The target is a RICIN domain-containing protein from an unclassified Streptomyces, and the sequence used here may be just one domain of it. The site spans several strands and neighbouring loops, mixing nonpolar side chains, exposed backbone and charged groups.

Target sequence: MKRSTIRAISGSTAFAALMLIWAGPAHAAPSYVLKDLQTHLCLTASNIDRGFATRDCKEGDLYQRFALESLNDGTLAIMSDGTGKCLDGSQDGNVYQTTCNAQNPYMHWYVTERGKDSYSYRSKGTGLCLDSRGDGSAYGRECNSGDYQVWSRIAP

The starting design is a 63-residue minibinder: MSLADLEGLSPDEIMAKLREAFRQPEVVLSLEEWSRFRQGLEELGFDPALAYQEYVRIKEEQQ

In silico complex, binder last:
Amino acid sequence: MKRSTIRAISGSTAFAALMLIWAGPAHAAPSYVLKDLQTHLCLTASNIDRGFATRDCKEGDLYQRFALESLNDGTLAIMSDGTGKCLDGSQDGNVYQTTCNAQNPYMHWYVTERGKDSYSYRSKGTGLCLDSRGDGSAYGRECNSGDYQVWSRIAP
Amino acid sequence: MSLADLEGLSPDEIMAKLREAFRQPEVVLSLEEWSRFRQGLEELGFDPALAYQEYVRIKEEQQ
Repeated sequence: MKRSTIRAISGSTAFAALMLIWAGPAHAAPSYVLKDLQTHLCLTASNIDRGFATRDCKEGDLYQRFALESLNDGTLAIMSDGTGKCLDGSQDGNVYQTTCNAQNPYMHWYVTERGKDSYSYRSKGTGLCLDSRGDGSAYGRECNSGDYQVWSRIAP
Repeated sequence: MSLADLEGLSPDEIMAKLREAFRQPEVVLSLEEWSRFRQGLEELGFDPALAYQEYVRIKEEQQ
């Protein structure tokens, strides 16, 4: 006659799962402007195609702001605040926006500190570093010690 | 909120529902959650970039 009553809660299992999905391991990634140390131009996600460029830094421009999300493999995803897509690079040196996918190594970037608040980014998928030129192009290139591959993180 | 809650809604109604959800402080989207949500918004014909821009705006206001 000493039986503990265990209440089964069954009616809210689906709702609890949805709440856990929304409130689960999610965390707010910080956003930065990424300014090339040599050119003083800011990485810019295109709002009309998949491209990237560097352009004159414009205060408040969402397309020049990037959320930097740490991934479980020790890399970062670099997500455009303007488009919600991730920085991706191919072996031919093209860089472009892609649908974010944590299992896609071509949008995973190793980070090397190059100075105060300044970093270079090496693609896990290609081994190439994010690079640019004074003409506003952005691309992947063999990693070197030059300032064209160094990006200052500036709080927006 | 789930993507099923958005089926059949106009773009303005979808945005209103998204704002209501994003205003909840505990709603913070990981990369994986956003990827799934983006795909669902595309299937509904809603522009995922507009959704993400609104998410960013709302979360900045909560700082």

All structures and binding effects described here are computed, with nothing measured. The binder meets the target through its second and third helices and the loop leading into the second. Mutated positions are always the binder's, and each variant is made from, and compared with, the best design so far.

The first variant changes Ser30 to Arg in that loop, where the serine only grazes target Glu69. This is predicted to boost binding greatly, and it becomes the best design so far. Arg30 lies against Glu69 and hydrogen bonds to the backbone of target His27, while the binder shifts and its Trp34 settles against target Gly84. A long, positive side chain probably suits this spot because it can reach the target's loop while sitting beside an acid.

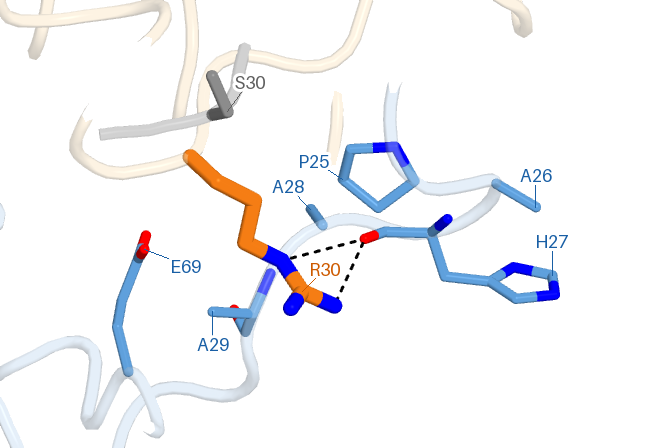
Ser30 to Arg near target His27 and Glu69, with the old side chain in gray, the new one in orange and target residues in blue. These views use one predicted model apiece and draw its polar contacts as dashes; the text counts only contacts that most of the models share.

Next, Arg30 to Pro is paired with Glu33 to Lys. Arg30 holds the contacts just described, while Glu33, in the second helix, brushes target Trp22. The pair is predicted to diminish binding sharply, and no reliable pose emerges. Proline cannot donate the arginine's hydrogen bond, a plausible cause, though the charge reversal at 33 may contribute.

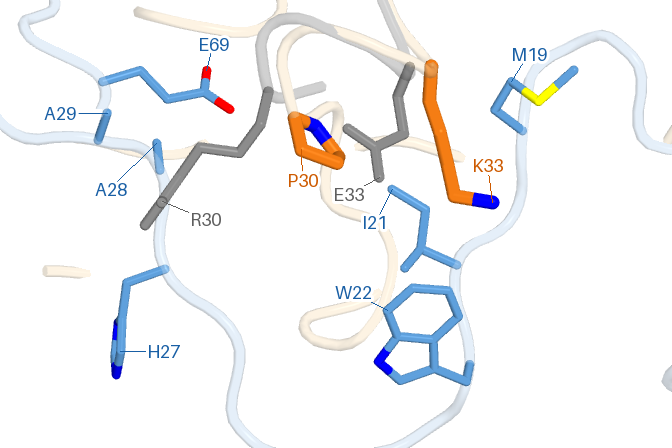
Arg30 to Pro and Glu33 to Lys, with target Trp22, His27 and Glu69.

Ser2 to Thr alters a residue near the binder's N terminus with no lasting target contact. Predicted binding is essentially unchanged, so the mutation is not kept. The pose moves, but threonine finds no steady partner either.

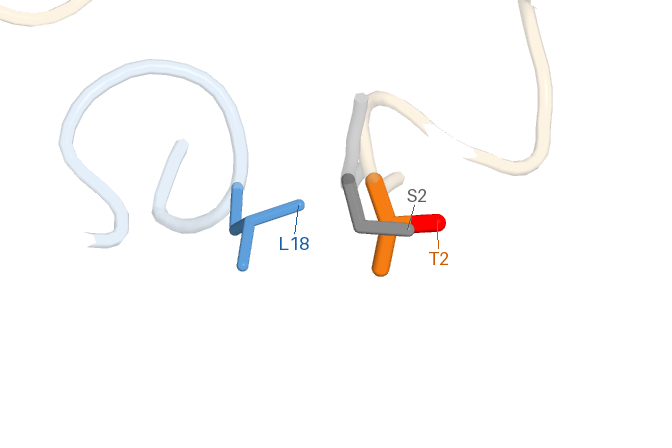
Ser2 to Thr, shown with target Leu18.

Gln24 to Glu puts a charge on a loop residue that also lacks a steady contact. This is predicted to leave binding about the same, and serves as no improvement to keep. In a shifted pose the glutamate just reaches target Ser12, apparently too lightly to matter.

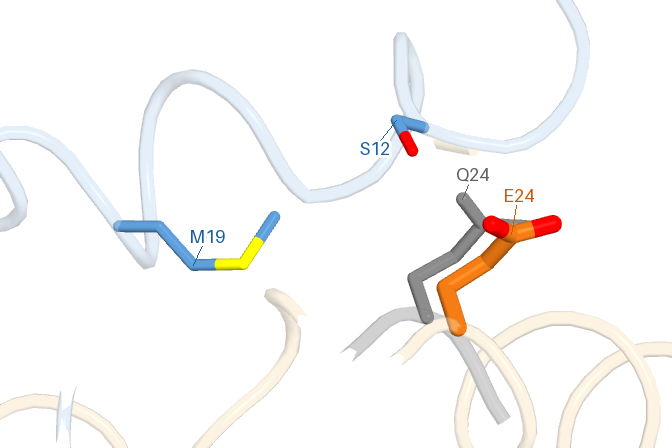
Gln24 to Glu, with target Ser12 and Met19.

Another variant combines Arg30 to Asn with Arg38 to Asn. Arg30 engages target His27 and Glu69, while Arg38, in the second helix, rests against the like-charged target Lys85. A large drop in binding is predicted. Asn30 has no steady contact, Asn38 only skims target Gly84, and the binder's Trp34 stops packing against that glycine. Losing the reach and charge of Arg30 is a likely cause, although this variant cannot separate the two mutations.

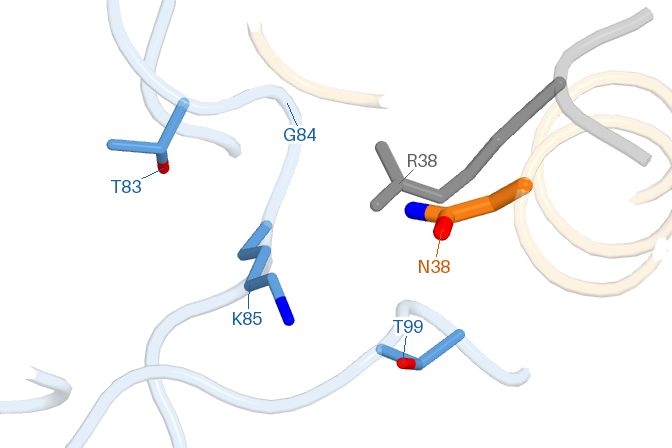
Arg38 to Asn, with target Gly84 and Lys85.

Leu31 to Ile, Ser35 to Gly and Tyr55 to Phe come together. Leu31 sits among target Met79, Cys100, Asn101 and Ala102, with a backbone hydrogen bond to Glu69. Ser35 hydrogen bonds to the backbone of target Cys100, and Tyr55, in the third helix, grazes target Ala28. The set is predicted to diminish binding substantially. Ile31 keeps the leucine's contacts and adds target Ala77, but Gly35 loses the hydrogen bond, Phe55 has no steady partner, and Arg30 lets go of target His27. The lost polar contacts may be responsible, and glycine and isoleucine also favor helices less than the residues they replace.

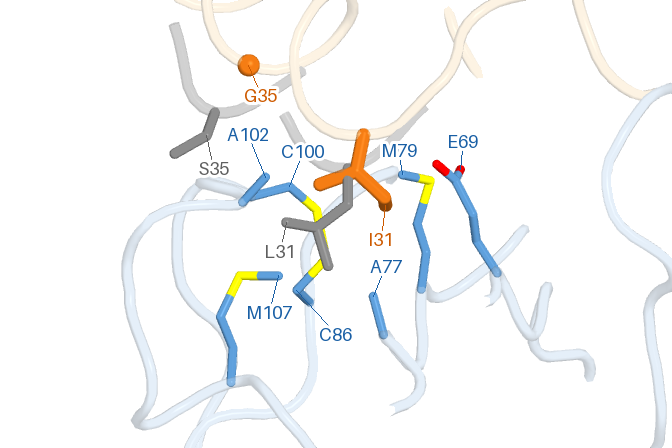
Leu31 to Ile and Ser35 to Gly, with target Glu69, Met79, Cys100 and Ala102.

Ser2 to Thr returns alongside Val28 to Ile and Tyr52 to Arg. Ser2 has no steady contact, Val28 in the loop leans on target His27, and Tyr52 in the third helix covers target Met79, Asp81 and Gly84. This combination is predicted to boost binding, and all three mutations carry forward. Ile28 spreads over target Ala26, His27 and Ala28, Arg52 retains Met79 and Gly84, and Thr2 grazes Phe15 and Ala16. The binder's Leu31 trades its hydrogen bond to target Glu69 for packing. Since Thr2 alone made no difference earlier, the larger side chain at 28 or the positive charge near target Asp81 seems the likelier source.

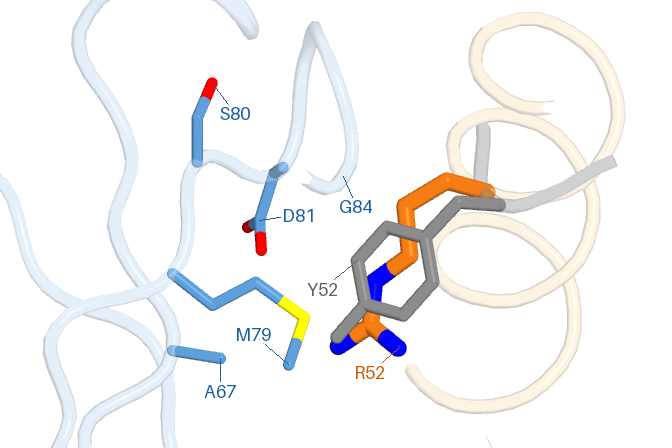
Tyr52 to Arg, with target Met79, Asp81 and Gly84.

Arg30 to Asp is tried alone. By now the arginine forms a salt bridge with target Glu69 as well as its hydrogen bond to His27. The mutation is predicted to diminish binding severely, leaving no trustworthy pose. Aspartate is probably too short to reach the target's loop, and it would place a negative charge beside Glu69.

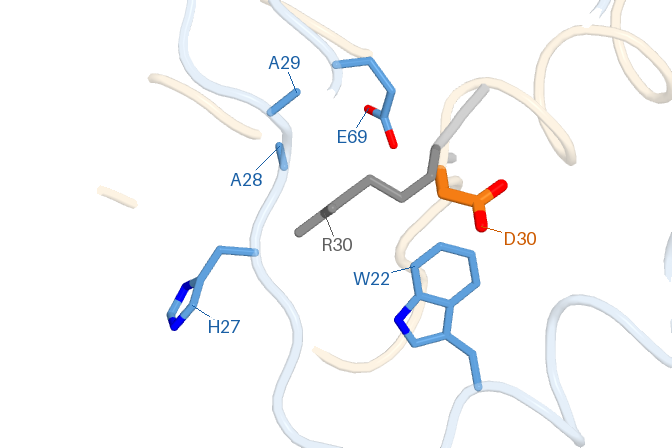
Arg30 to Asp, laid onto the earlier design's pose, with target His27 and Glu69.

Val27 to Asn and Arg52 to Ile change a loop residue touching target Met19 and the arginine lying over target Met79 and Gly84. Predicted binding falls steeply, and the binder cannot be placed with confidence. Asparagine gives up a nonpolar contact, while the short, branched isoleucine may not span the surface that tyrosine and arginine both cover. Either could be responsible.

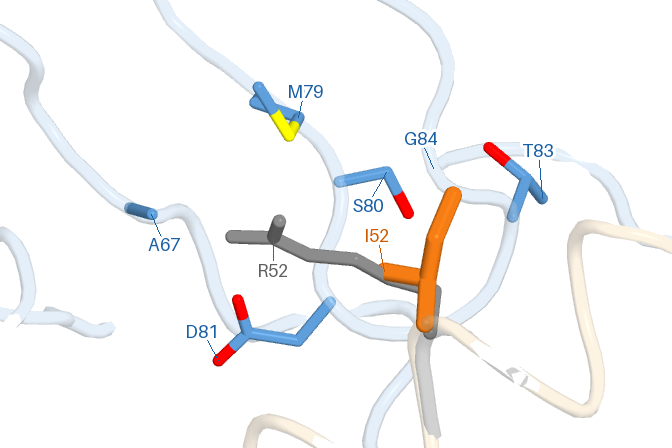
Arg52 to Ile, laid onto the earlier design's pose, with target Met79, Asp81 and Gly84.

Glu33 to Gln removes the charge from a side chain now resting on target Trp22. No real change in binding is predicted, and Glu33 stays. Glutamine makes the same contact, suggesting that the negative charge is dispensable.

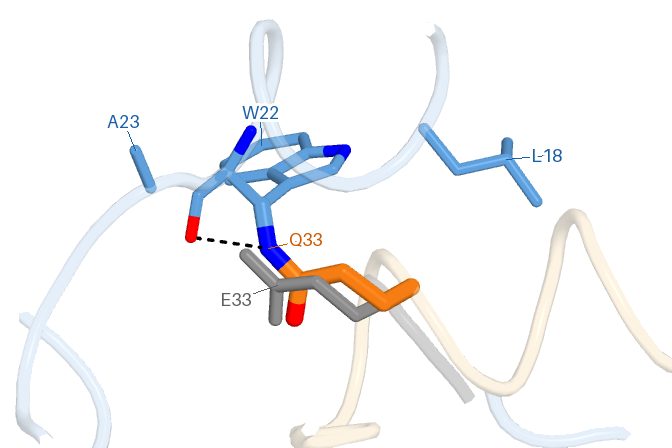
Glu33 to Gln beside target Trp22.

Leu29 to Trp with Trp34 to Val moves the aromatic ring from the second helix to the loop. Leu29 has no steady contact, whereas Trp34 packs against target Met79 and Gly84 and hydrogen bonds to the Gly84 backbone. The exchange is predicted to diminish binding heavily. Trp29 does reach Met79, but Val34 loses touch with the target. In the shifted pose, the binder's Ile28 and Arg30 leave target His27, and Arg30 also stops packing on Glu69. New contacts with target Leu18 and Ile21 do not compensate, so the ring probably needs its original placement.

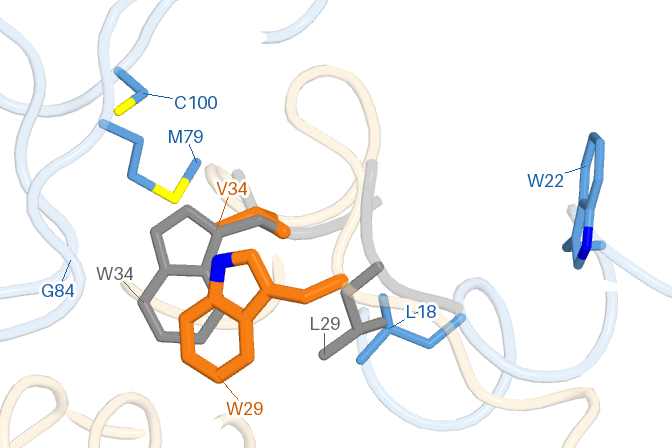
Trp34 to Val and Leu29 to Trp, with target Met79 and Gly84.

Leu31 to Tyr and Phe37 to Ala both fall in the second helix. Leu31 nestles among target Glu69, Ala77, Cys100, Ala102 and Met107, and Phe37 touches target Phe15. These mutations are predicted to diminish binding. Tyr31 nevertheless reaches target Leu71 and hydrogen bonds to His108 and the Asn101 backbone. Ala37 has no steady contact, however, and Arg30 no longer packs against target Glu69. The bulkier tyrosine may disturb its neighbour, or losing the phenylalanine may outweigh the new contacts.

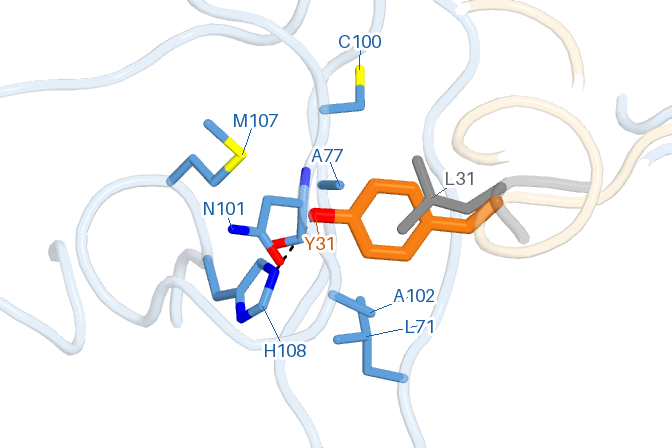
Leu31 to Tyr, with target Leu71, Asn101 and His108.

Ala4 to Met, Gln24 to Val and Gln53 to Leu form the next variant. Only Gln53, in the third helix, has steady contacts, packing against target Leu62 and Gly82 and hydrogen bonding to Tyr63 and the Gly82 backbone. The prediction is a large loss of binding. Met4 and Val24 remain unengaged, and Leu53 keeps only Leu62. As the pose shifts, Leu31 rearranges its contacts, and the binder's Arg30 and Trp34 lose their hydrogen bonds to the target backbone. Removing the glutamine's amide is the likeliest explanation, though it is not tested alone.

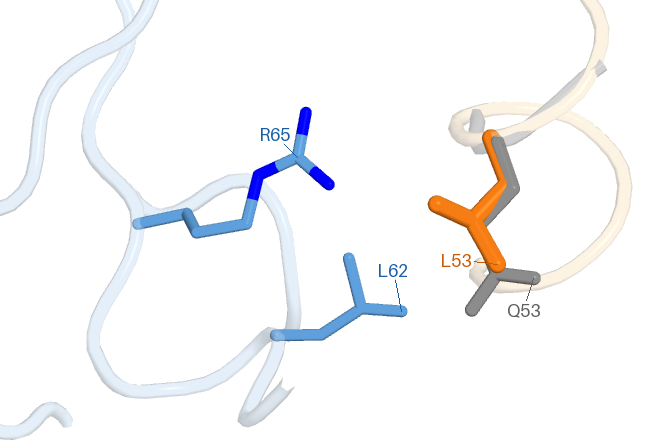
Gln53 to Leu, with the old binder laid onto the new pose, near target Leu62 and Arg65.

Gly40 to Met is paired with Glu60 to Asp. Gly40, in the second helix, has no steady target contact, and Glu60, in the third, forms a salt bridge with target Arg65. Together they are predicted to boost binding, giving a new best design so far. Met40 remains unengaged and Asp60 keeps the bridge, but the pose adjusts so that the binder's Arg52 forms a salt bridge with target Asp81. Methionine may steady the helix, or the shorter acid may alter how the binder sits.

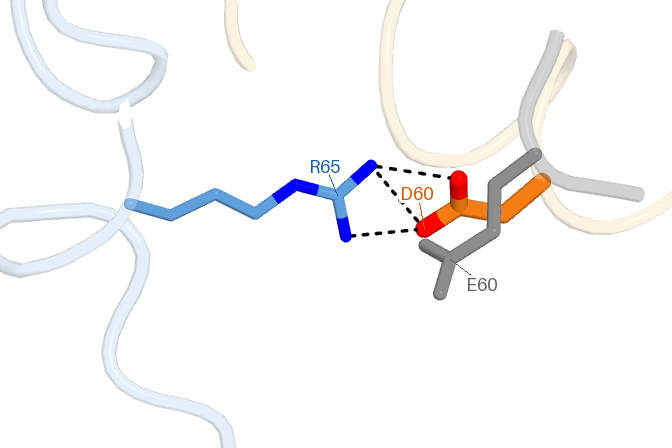
Glu60 to Asp beside target Arg65.

Arg38 to Asp reverses the charge lying against target Lys85. Binding is predicted to stay about level, so Arg38 is retained. Both Asp38 and the binder's Glu42 now form salt bridges with Lys85, and Leu31 reaches target Leu71. The contacts do not explain why this brings no gain.

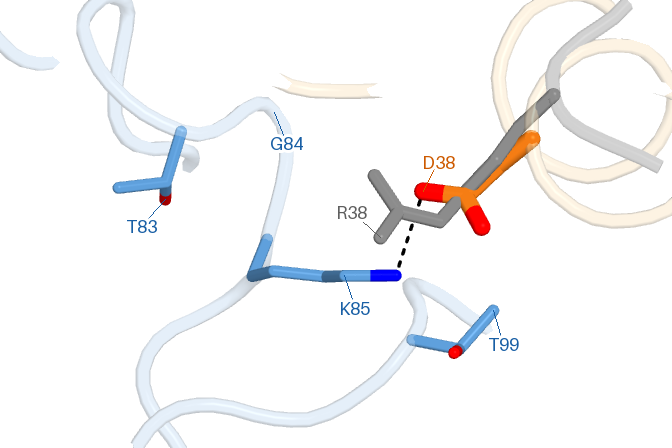
Arg38 to Asp beside target Lys85.

Glu20 to Ala, Arg30 to Asp and Ser35 to Gly are then combined. Glu20, in the first helix, has no steady contact. Arg30 lies along target Pro25, Ala28 and Ala29 while bonding to His27 and Glu69, and Ser35 hydrogen bonds to target Cys100. This variant is predicted to diminish binding markedly. Asp30 keeps only Pro25 and sits close to the like-charged Glu69, while Ala20 and Gly35 hold no steady contact. Asp30 could account for the loss, given its earlier result alone, and the missing serine may add to it.

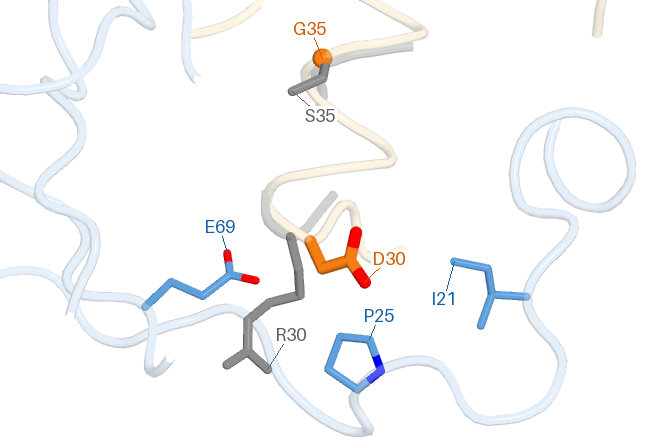
Arg30 to Asp and Ser35 to Gly, with the old binder laid onto the new pose, near target Pro25 and Glu69.

The best design overall carries Ser2 to Thr, Val28 to Ile, Ser30 to Arg, Gly40 to Met, Tyr52 to Arg and Glu60 to Asp. It is predicted to bind far better than the start, with a confidently modelled interface.

Final sequence: MTLADLEGLSPDEIMAKLREAFRQPEVILRLEEWSRFRQMLEELGFDPALARQEYVRIKDEQQ

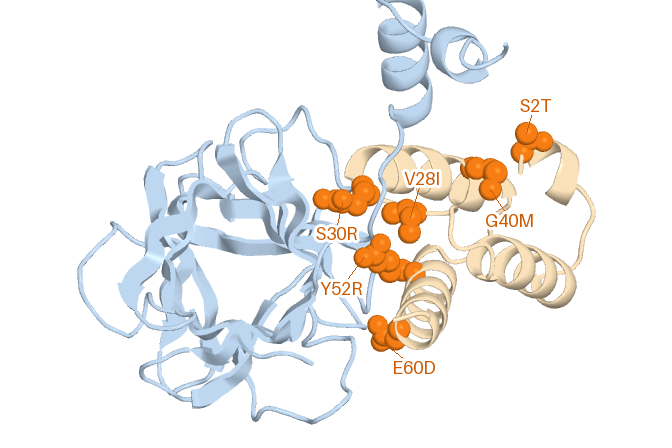
The final complex, with the target in pale blue, the binder in pale orange and side chains that differ from the start as orange spheres.

The predictions most clearly favor arginine at binder position 30, long and positive enough to join target Glu69 and the His27 backbone. With less certainty, since these positions change only in combination, they favor isoleucine at 28 against the same target loop, leucine at 31 near target Ala77 and Met107, and tryptophan at 34 over target Met79 and Gly84. Hydrogen bonding side chains, serine at 35 and glutamine at 53, suit the exposed backbone of target Cys100 and Gly82. Arginine at 52 and an acid at 60 complement target Asp81 and Arg65.

Binder positions 2, 24, 33 and 38 tolerate the single mutations tried, and even new salt bridges to target Lys85 bring no predicted gain. What the predictions argue against is an acid at 30 and, more tentatively, variants that shorten 34 or 52 or strip the polar groups from 35 or 53.